# Reading a nanobody interface on a Blautia transcriptional regulator

The target is a winged helix-turn-helix transcriptional regulator from Blautia, or possibly one domain of it: MLNRKDFLFMKILYKEKCTSYFISMTMREVAAEVGTSKSTVYRSFLKLLEKGLIKKGCLSEKAETYYLTEKGIKTIENGGYEEC

The starting binder is a nanobody (VHH) of 118 residues: QVKLEESGGGLVQAGGSLRLSCAASGRLSSNVAVGWFRQTPGKERELVAAISLKYGSIHYADSVKGRFTISRDNAKSTVYLQMNSLKPEDTAVYYCAAHDVRTDDLYWGPGTQVTVSS

Structure prediction before any mutation:
């Protein structure tokens, strides 16, 4: 089951239009946007990857990047997000 | 099944311009993102520019910002890369690629050579 931080990180990817292999964000970028640690983002991303809500995109200067899959986009658009 | 073909490559002097085209064999659905990559011998392909056909969002590599512009033709299944102020270090084989985000398929064109002489 997704928690509040999982939806927050997905909302960041959605807001930044990270929805394809080519247009994607690193964990460091997501962490900086939220103001949290990379390790917090990493733990959430492991879950999101397993559930097929995000996937790895192309490398950005050797850093792994991530984007919302269609399933991830549907989850956000169908009201899975609570206002912060 | 989508086939991609690049065109518009060639030889140009430094400071010059070229426009690359990426033509798809069928209509690109709105669920496609298109990227331009370039590769020099012995190096990995690097992302140059990308456009999401669904959201219209655009990304450029830092090395080409302000010089290259990605665009699309709404009436045709074609994506363009306008390359201005070309430098010798822009010399590479340029590939277009499409990511169909619904199927998660990646399609690559055969590439077109761009050579920038000083």
């Amino acid at each position: 089951m997704l928690n509040r931080k999982d939806f927050l990180f997905m909302k960041i990817l959605y807001k930044e239009k990270c929805t394809s292999y080519f247009i994607s964000m690193t964990m460091r970028e997501v962490a900086a946007e939220v103001g949290t640690s990379k390790s917090t983002v990493y733990r959430s991303f492991l879950k999101l990857l397993e559930k097929g809500l995000i996937k790895k995109g192309c490398l950005s200067e050797k850093a792994e990047t991530y984007y919302l899959t269609e399933k991830g986009i549907k989850t956000i658009e169908n009201g899975g997000y609570e206002e912060c | 099944q989508v086939k991609l073909e690049e065109s518009g490559g060639g030889l140009v002097q430094a400071g010059g311009s070229l426009r690359l085209s990426c033509a798809a064999s069928g209509r690109l659905s709105s669920n496609v993102a298109v990227g331009w990559f370039r590769q020099t011998p012995g190096k990995e392909r690097e992302l140059v520019a990308a456009i999401s056909l669904k959201y219209g969002s655009i990304h450029y590599a830092d090395s080409v910002k302000g010089r290259f512009t990605i665009s699309r033709d709404n009436a045709k299944s074609t994506v363009y890369l306008q390359m201005n102020s070309l430098k010798p270090e822009d010399t590479a084989v340029y590939y277009c690629a499409a990511h169909d985000v619904r199927t998660d398929d990646l399609y690559w064109g055969p590439g077109t050579q761009v050579t920038v002489s000083s």

Numbering runs sequentially along each chain and follows no antibody scheme. All structures and binding effects reported here come from prediction, not measurement.

The site centers on a target loop carrying Lys17, Thr19, Ser20, Tyr21, Phe22 and Ile23, with Lys55 and Tyr67 on strands nearby. Binder residues Ala33, Phe37, Ala50, Ala97, His99 and Leu106 gather around target Phe22. The binder's CDR2 lies against Lys17, Thr19 and Ile23, while its CDR3 reaches the strands.

Each mutant is compared with the parent sequence, meaning the best design up to that point.

## 1. L106K

As a variant of the parent sequence, L106K is predicted to be a stronger binder. Leu106, in CDR3, packs against target Tyr21 and Phe22, whereas lysine keeps only Tyr21. Binder Ala33 also loses its packing on Phe22, and binder Asp104 its hydrogen bond to target Tyr67. Lysine can rest its aliphatic stem on a ring and leave its charge in water, but the contacts do not explain the gain. L106K is carried forward.

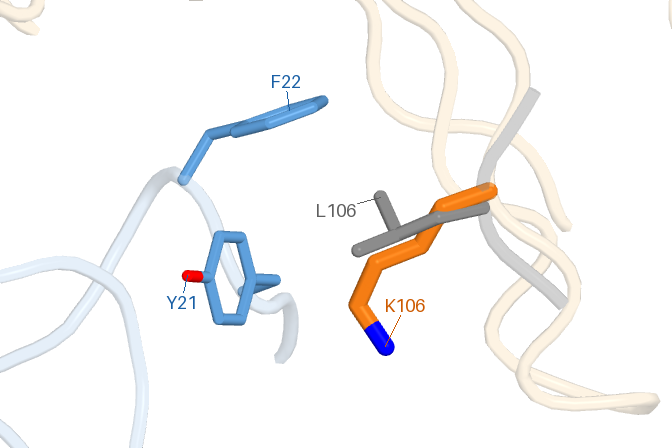
L106K beside target Tyr21 and Phe22, with the old side chain in gray, the new one in orange and target residues in blue. These views use one predicted model apiece and draw its polar contacts as dashes; the text goes by what most predictions agree on, which may be fewer bonds.

## 2. D104A

The D104A mutant's predicted affinity decreases. Asp104, in CDR3, forms a salt bridge with target Lys55. Alanine has no charge to offer, and the mutant cannot be placed reliably on the target. The likely inference is that this charge pair helps anchor CDR3.

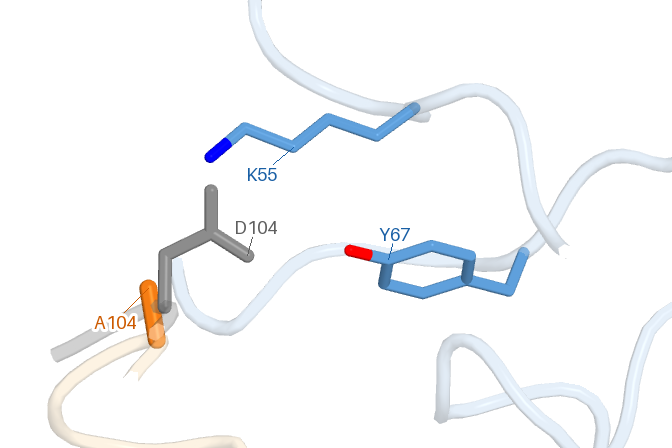
D104A with target Lys55 and Tyr67.

## 3. A33S/S57Y

The A33S/S57Y mutant is modelled as engaging the target less strongly than the parent sequence. In CDR1, Ala33 only grazes target Ser20 and Phe22, while serine hydrogen-bonds to Ser20. In CDR2, Tyr57 lies against target Lys17, as Ser57 does. Elsewhere, binder Leu47, Ala50 and Tyr55 lose their packing on Cys58, Phe22 and Thr19, respectively. These losses may outweigh the new bond.

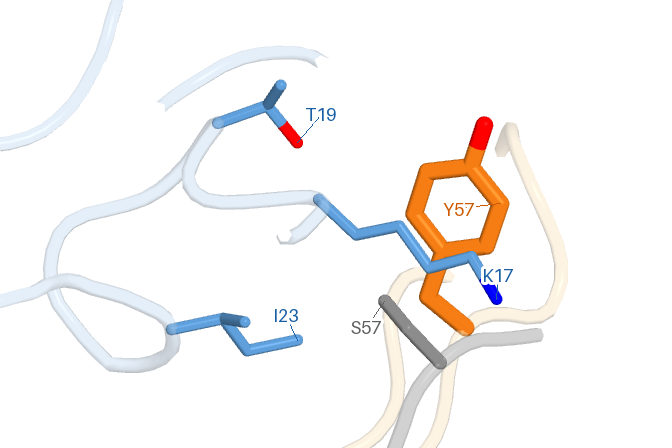
The S57Y change with target Lys17, Thr19 and Ile23.

## 4. S57Y

S57Y alone is predicted to bind less avidly than the parent sequence. The ring meets target Lys17 but finds no new partner, and neighboring binder Tyr55 again loses target Thr19. That loss therefore does not require A33S. In this setting, the larger side chain may unsettle its neighbor without compensation.

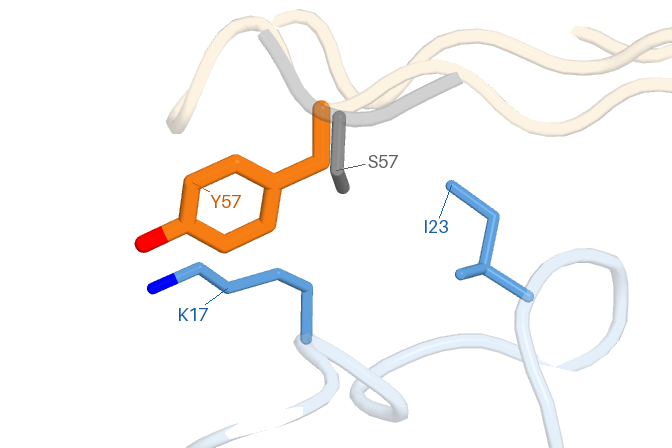
S57Y with target Lys17 and Ile23.

## 5. D104P

D104P is worth a look because it is predicted to impair binding severely. The salt bridge to target Lys55 is gone, and no dependable arrangement of the complex emerges. Proline removes the charge, as alanine does, but also restricts the CDR3 backbone, which may account for the larger penalty.

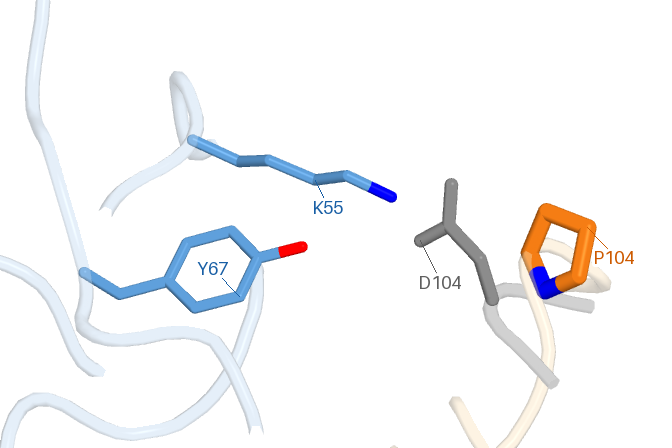
D104P with target Lys55 and Tyr67.

## 6. H99W/D104S

For H99W/D104S, the prediction is sharply reduced binding. His99, in CDR3, nestles among target Ser20, Tyr21, Phe22 and Tyr67 and hydrogen-bonds to the Tyr21 backbone. Tryptophan may be too bulky there, while Ser104 cannot form a salt bridge with target Lys55. The mutant's placement is uncertain, and the blame cannot be divided between the changes.

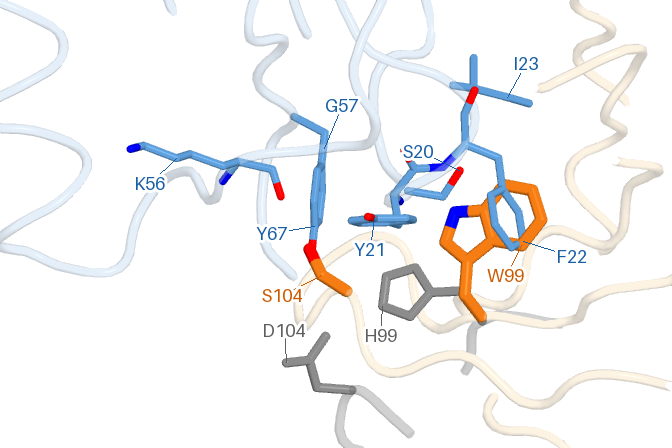
H99W/D104S laid onto the parent's pose, with target residues including Ser20, Tyr21, Phe22 and Tyr67.

## 7. V101K

Relative to the parent sequence, V101K is a weaker binder in the model. Val101, in CDR3, rests against target Ser20. With lysine, the binding geometry is unresolved. A long, charged side chain may fit less well than compact valine, but no contacts are available to confirm this.

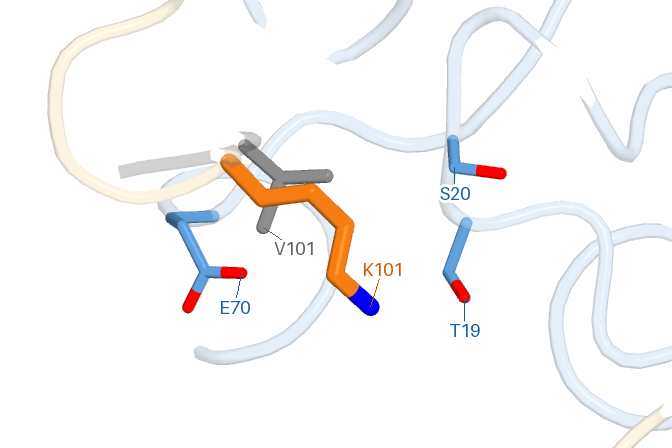
V101K with target Thr19, Ser20 and Glu70.

## 8. A33S/H99R

The computed affinity of A33S/H99R falls steeply. Ala33 makes only glancing contact, whereas His99 supplies broad packing and the bond to the target's Tyr21 backbone. Flexible arginine may be unable to reproduce the fit of the histidine ring. That makes H99R the natural suspect, but it is not isolated, and the mutant yields no trustworthy complex.

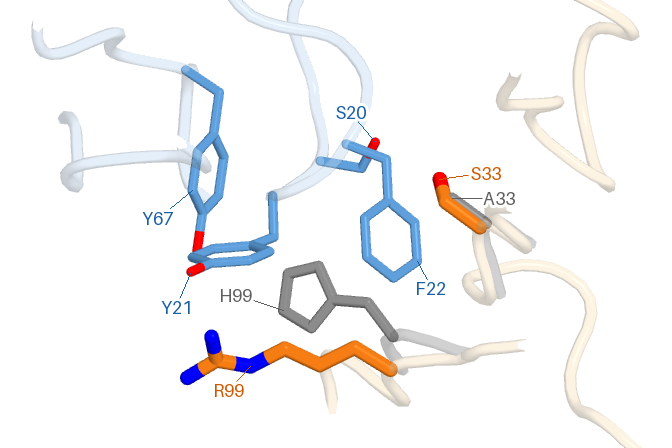
A33S/H99R laid onto the parent's pose, with target Ser20, Tyr21, Phe22 and Tyr67.

## 9. V34Y/S57Y

The V34Y/S57Y mutant is predicted to engage the target more strongly than the parent sequence. Position 34, in CDR1, hardly reaches target Phe22 as either valine or tyrosine. Tyr57 now covers target Thr19 as well as Lys17. Binder Asn31 gains packing and a hydrogen bond with Glu70, on a target helix, and Ala33 returns to Phe22, although Leu47 leaves Cys58.

Since S57Y alone is unfavorable on the same parent, V34Y makes the difference in this pairing, perhaps by repositioning CDR1. Both changes are carried forward.

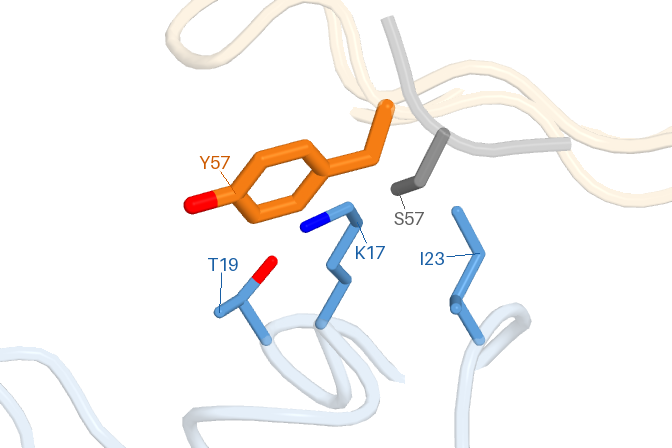
The S57Y change with target Lys17, Thr19 and Ile23.

## 10. G35P/Y57R

G35P/Y57R is expected to bind far less avidly than the parent sequence. Gly35, in CDR1, has little contact with target Phe22, but proline could distort the backbone there. Arginine at 57 replaces the ring lying on target Lys17 and Thr19, and could repel the lysine. The model finds no convincing orientation, so either explanation remains possible.

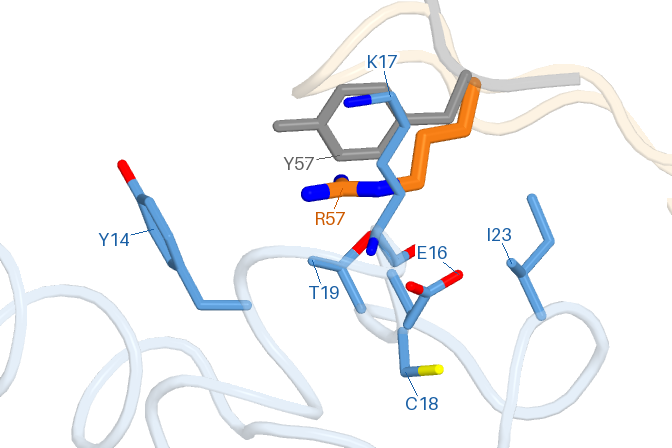
The Y57R change laid onto the parent's pose, with target residues including Lys17, Thr19 and Ile23.

## 11. A33S/S52H

A33S/S52H is worth a look because it greatly improves predicted binding. In CDR2, Ser52 scarcely reaches target Thr19 and Ile23. Histidine packs against Thr19 and Ser20 and hydrogen-bonds to both the side chain and backbone of Thr19. Ser33 trades alanine's packing on Phe22 for a hydrogen bond to Ser20. Binder Tyr55 moves from Thr19 to pack and hydrogen-bond with Glu70, while Asn31 loses its packing on Glu70 and Val101 leaves Ser20.

The new polar side chains appear well matched to the target loop's hydroxyls and backbone. Neither is tested alone, so they share the credit, and both are carried forward.

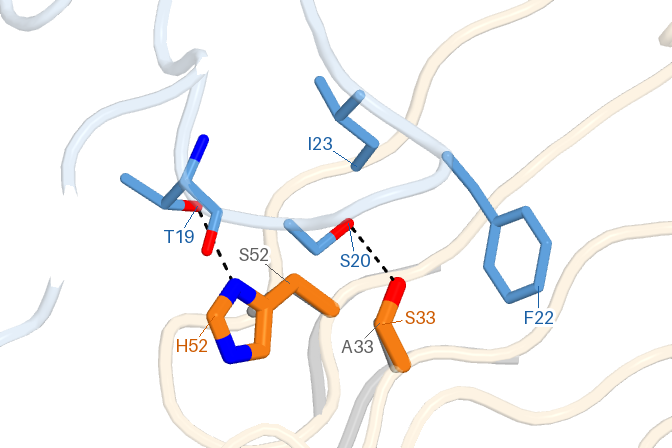
A33S/S52H with target Thr19, Ser20, Phe22 and Ile23.

## 12. Y55S

For Y55S, the prediction is reduced binding. Tyr55, in CDR2, hydrogen-bonds to target Glu70 and packs against Glu70 and Ile73. Serine keeps a hydroxyl but lacks the reach, and makes no lasting contact. Binder His52 also loses its hold on Thr19. New packing by binder Tyr57 on Ile23, Val101 on Ser20 and Asp104 on Lys55 apparently cannot compensate.

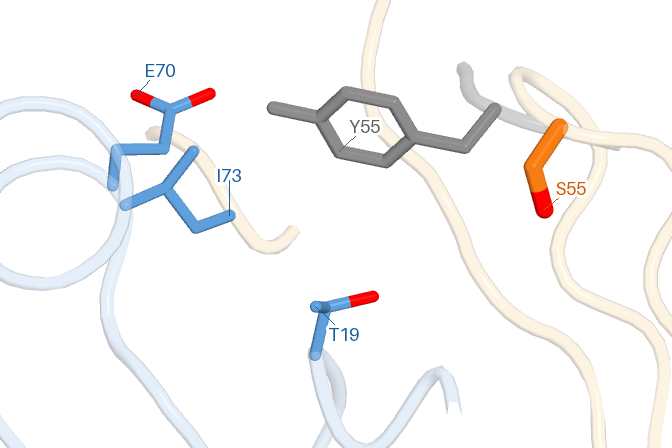
Y55S with target Thr19, Glu70 and Ile73.

## 13. N31D/Y57S

As a variant of the parent sequence, N31D/Y57S is expected to be a weaker binder. Asn31, in CDR1, hydrogen-bonds to target Glu70, whereas aspartate puts a negative charge beside that acid. Ser57 keeps target Lys17 but gives up Thr19, and binder Tyr55 loses its packing on Glu70. Repulsion and lost packing are both plausible causes, and this mutant does not separate them.

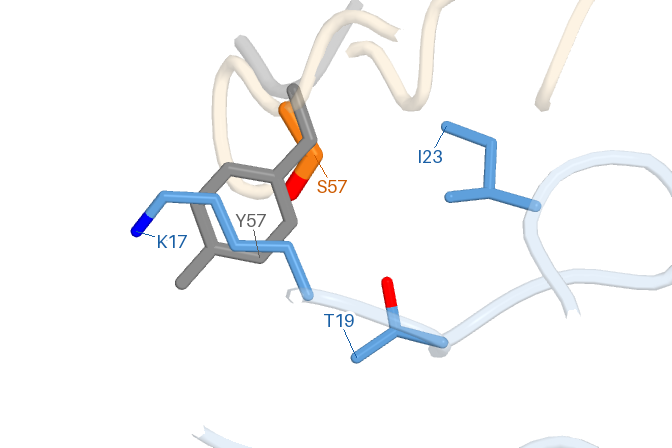
The Y57S change with target Lys17, Thr19 and Ile23.

## 14. A50Y/Y55L

The A50Y/Y55L mutant's predicted affinity drops greatly. In CDR2, Tyr50 keeps alanine's packing on target Phe22 and Ile23 and adds packing and a hydrogen bond at Ser20. Leu55 abandons target Glu70 and Ile73 for Thr19. Binder Asp104 regains its bond to Tyr67, but His52 loses its hydrogen bonding to Thr19, and framework Glu44 leaves target Lys62. Either change could be disturbing CDR2, and the added contacts do not appear to replace those lost.

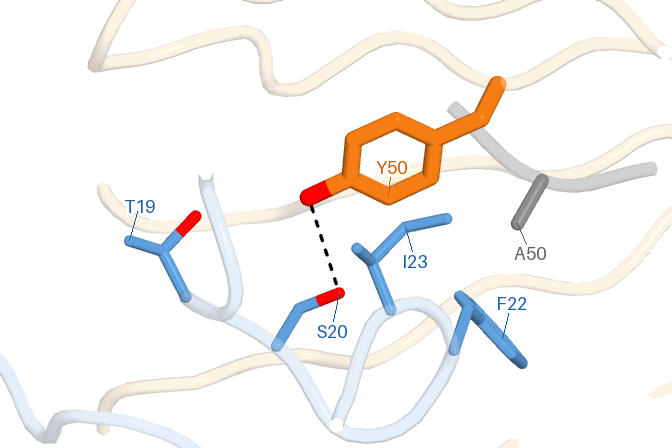
The A50Y change with target Thr19, Ser20, Phe22 and Ile23.

## 15. N31R

The N31R mutant is computed to engage the target much less strongly than the parent sequence. Arginine replaces asparagine's hydrogen bond to target Glu70 with a salt bridge and packing, and binder Val101 gains contact with Ser20 and Glu70. However, binder His52 loses its hydrogen bonding to Thr19, and Glu44 leaves Lys62. Accommodating the long side chain may shift the binder, so that an attractive charge pair costs more than it returns.

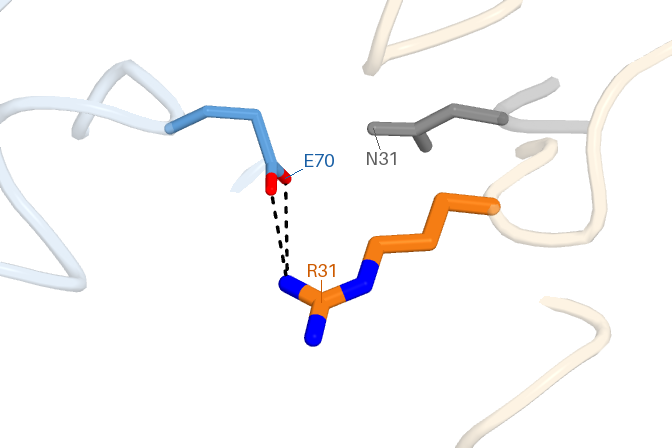
N31R with target Glu70.

## 16. H99Y

H99Y is predicted to bind much less avidly than the parent sequence. Tyrosine still packs against target Tyr21, Phe22 and Tyr67, and adds a hydrogen bond to Tyr67. It loses histidine's contact with Ser20 and its bond to the Tyr21 backbone. This single change suggests that an aromatic ring is not enough: histidine's size and nitrogen placement seem to matter, consistent with the tryptophan and arginine mutants.

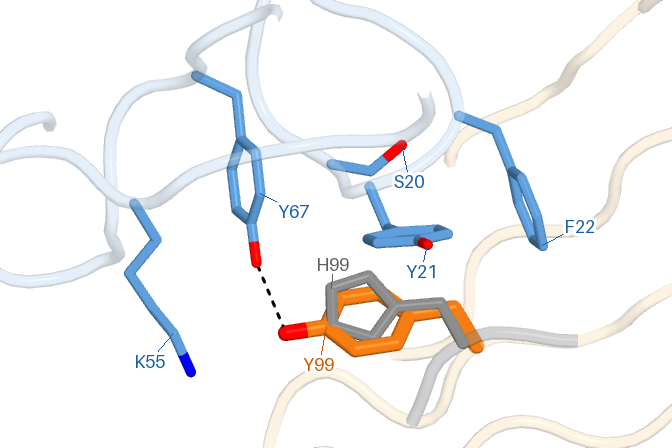
H99Y with target Ser20, Tyr21, Phe22, Lys55 and Tyr67.

## 17. Y55W/A97M

Y55W/A97M is worth a look because it strongly impairs modelled binding. Tryptophan lacks the hydroxyl that Tyr55 can offer target Glu70. Ala97, in CDR3, sits against target Phe22, where methionine may cause crowding. The complex cannot be modelled with confidence, so neither explanation is established.

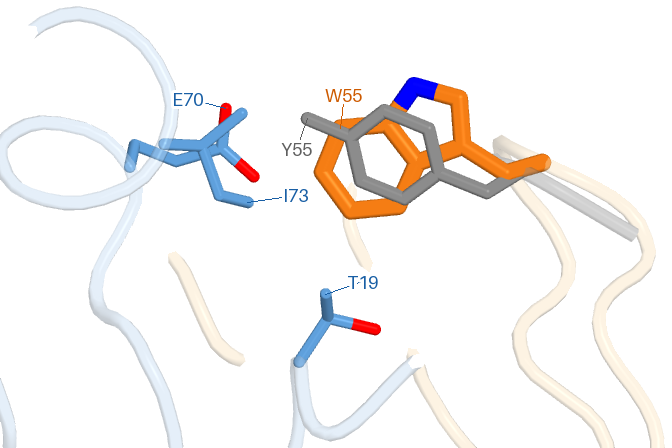
The Y55W change laid onto the parent's pose, with target Thr19, Glu70 and Ile73.

## 18. Y34P

For Y34P, the prediction is a large loss of binding. Tyr34 only brushes target Phe22, yet proline leaves the binder without a well-defined position. Lost contact explains little here. More plausibly, position 34 supports CDR1, and proline disrupts that support by restricting the backbone and removing its amide hydrogen.

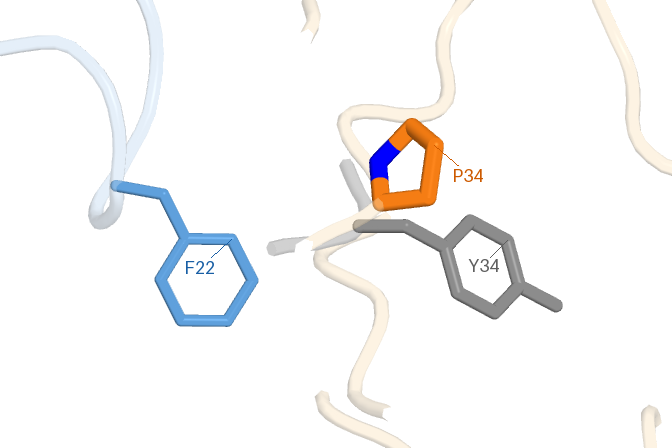
Y34P with target Phe22.

## The resulting design

The best design overall is mutant 11, which carries A33S/V34Y/S52H/S57Y/L106K relative to the start. It is predicted to bind far better than the starting nanobody, and its interface is modelled with confidence.

Its sequence is: QVKLEESGGGLVQAGGSLRLSCAASGRLSSNVSYGWFRQTPGKERELVAAIHLKYGYIHYADSVKGRFTISRDNAKSTVYLQMNSLKPEDTAVYYCAAHDVRTDDKYWGPGTQVTVSS

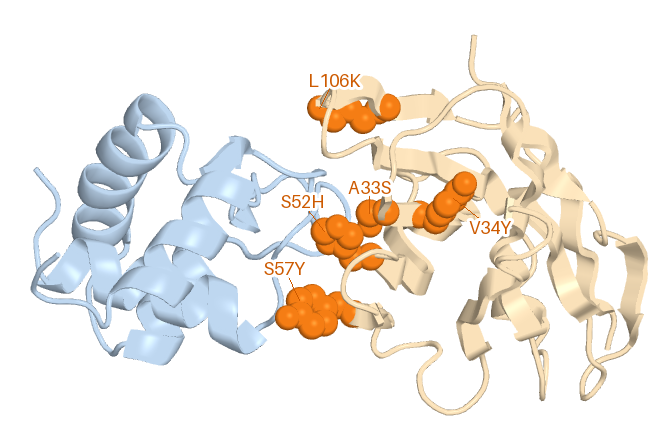
The whole final complex, with the target in pale blue, the binder in pale orange and the side chains that differ from the start as orange spheres.

## What this target wants from a binder

At the target's Thr19–Ile23 loop, the predictions favor compact polar side chains beside a nonpolar seat. Binder His99 bonds to the Tyr21 backbone, His52 to Thr19 and Ser33 to Ser20, while Phe37, Ala50 and Ala97 surround Phe22. Lysine is preferred to leucine at binder position 106, against Tyr21.

Around this center, the predictions favor an acid at binder position 104 for target Lys55, and a tyrosine at 55 to reach target Glu70 and Ile73. Glu70 also pairs with the binder's Lys54 and its neutral Asn31, which fares better than arginine. Binder Tyr57 covers Lys17 and Thr19, but is favored only in the company of Tyr34.

The predictions argue against replacing His99 or Asp104, shortening Tyr55, and placing lysine at 101 or proline at 34. Evidence against bulk at 50 and 97, proline at 35, aspartate at 31 and arginine at 57 comes only from paired changes. Finally, every mutant seen to break His52's hydrogen bonding to Thr19 is predicted to bind less well despite gaining other contacts, so judge each new interaction by what it displaces.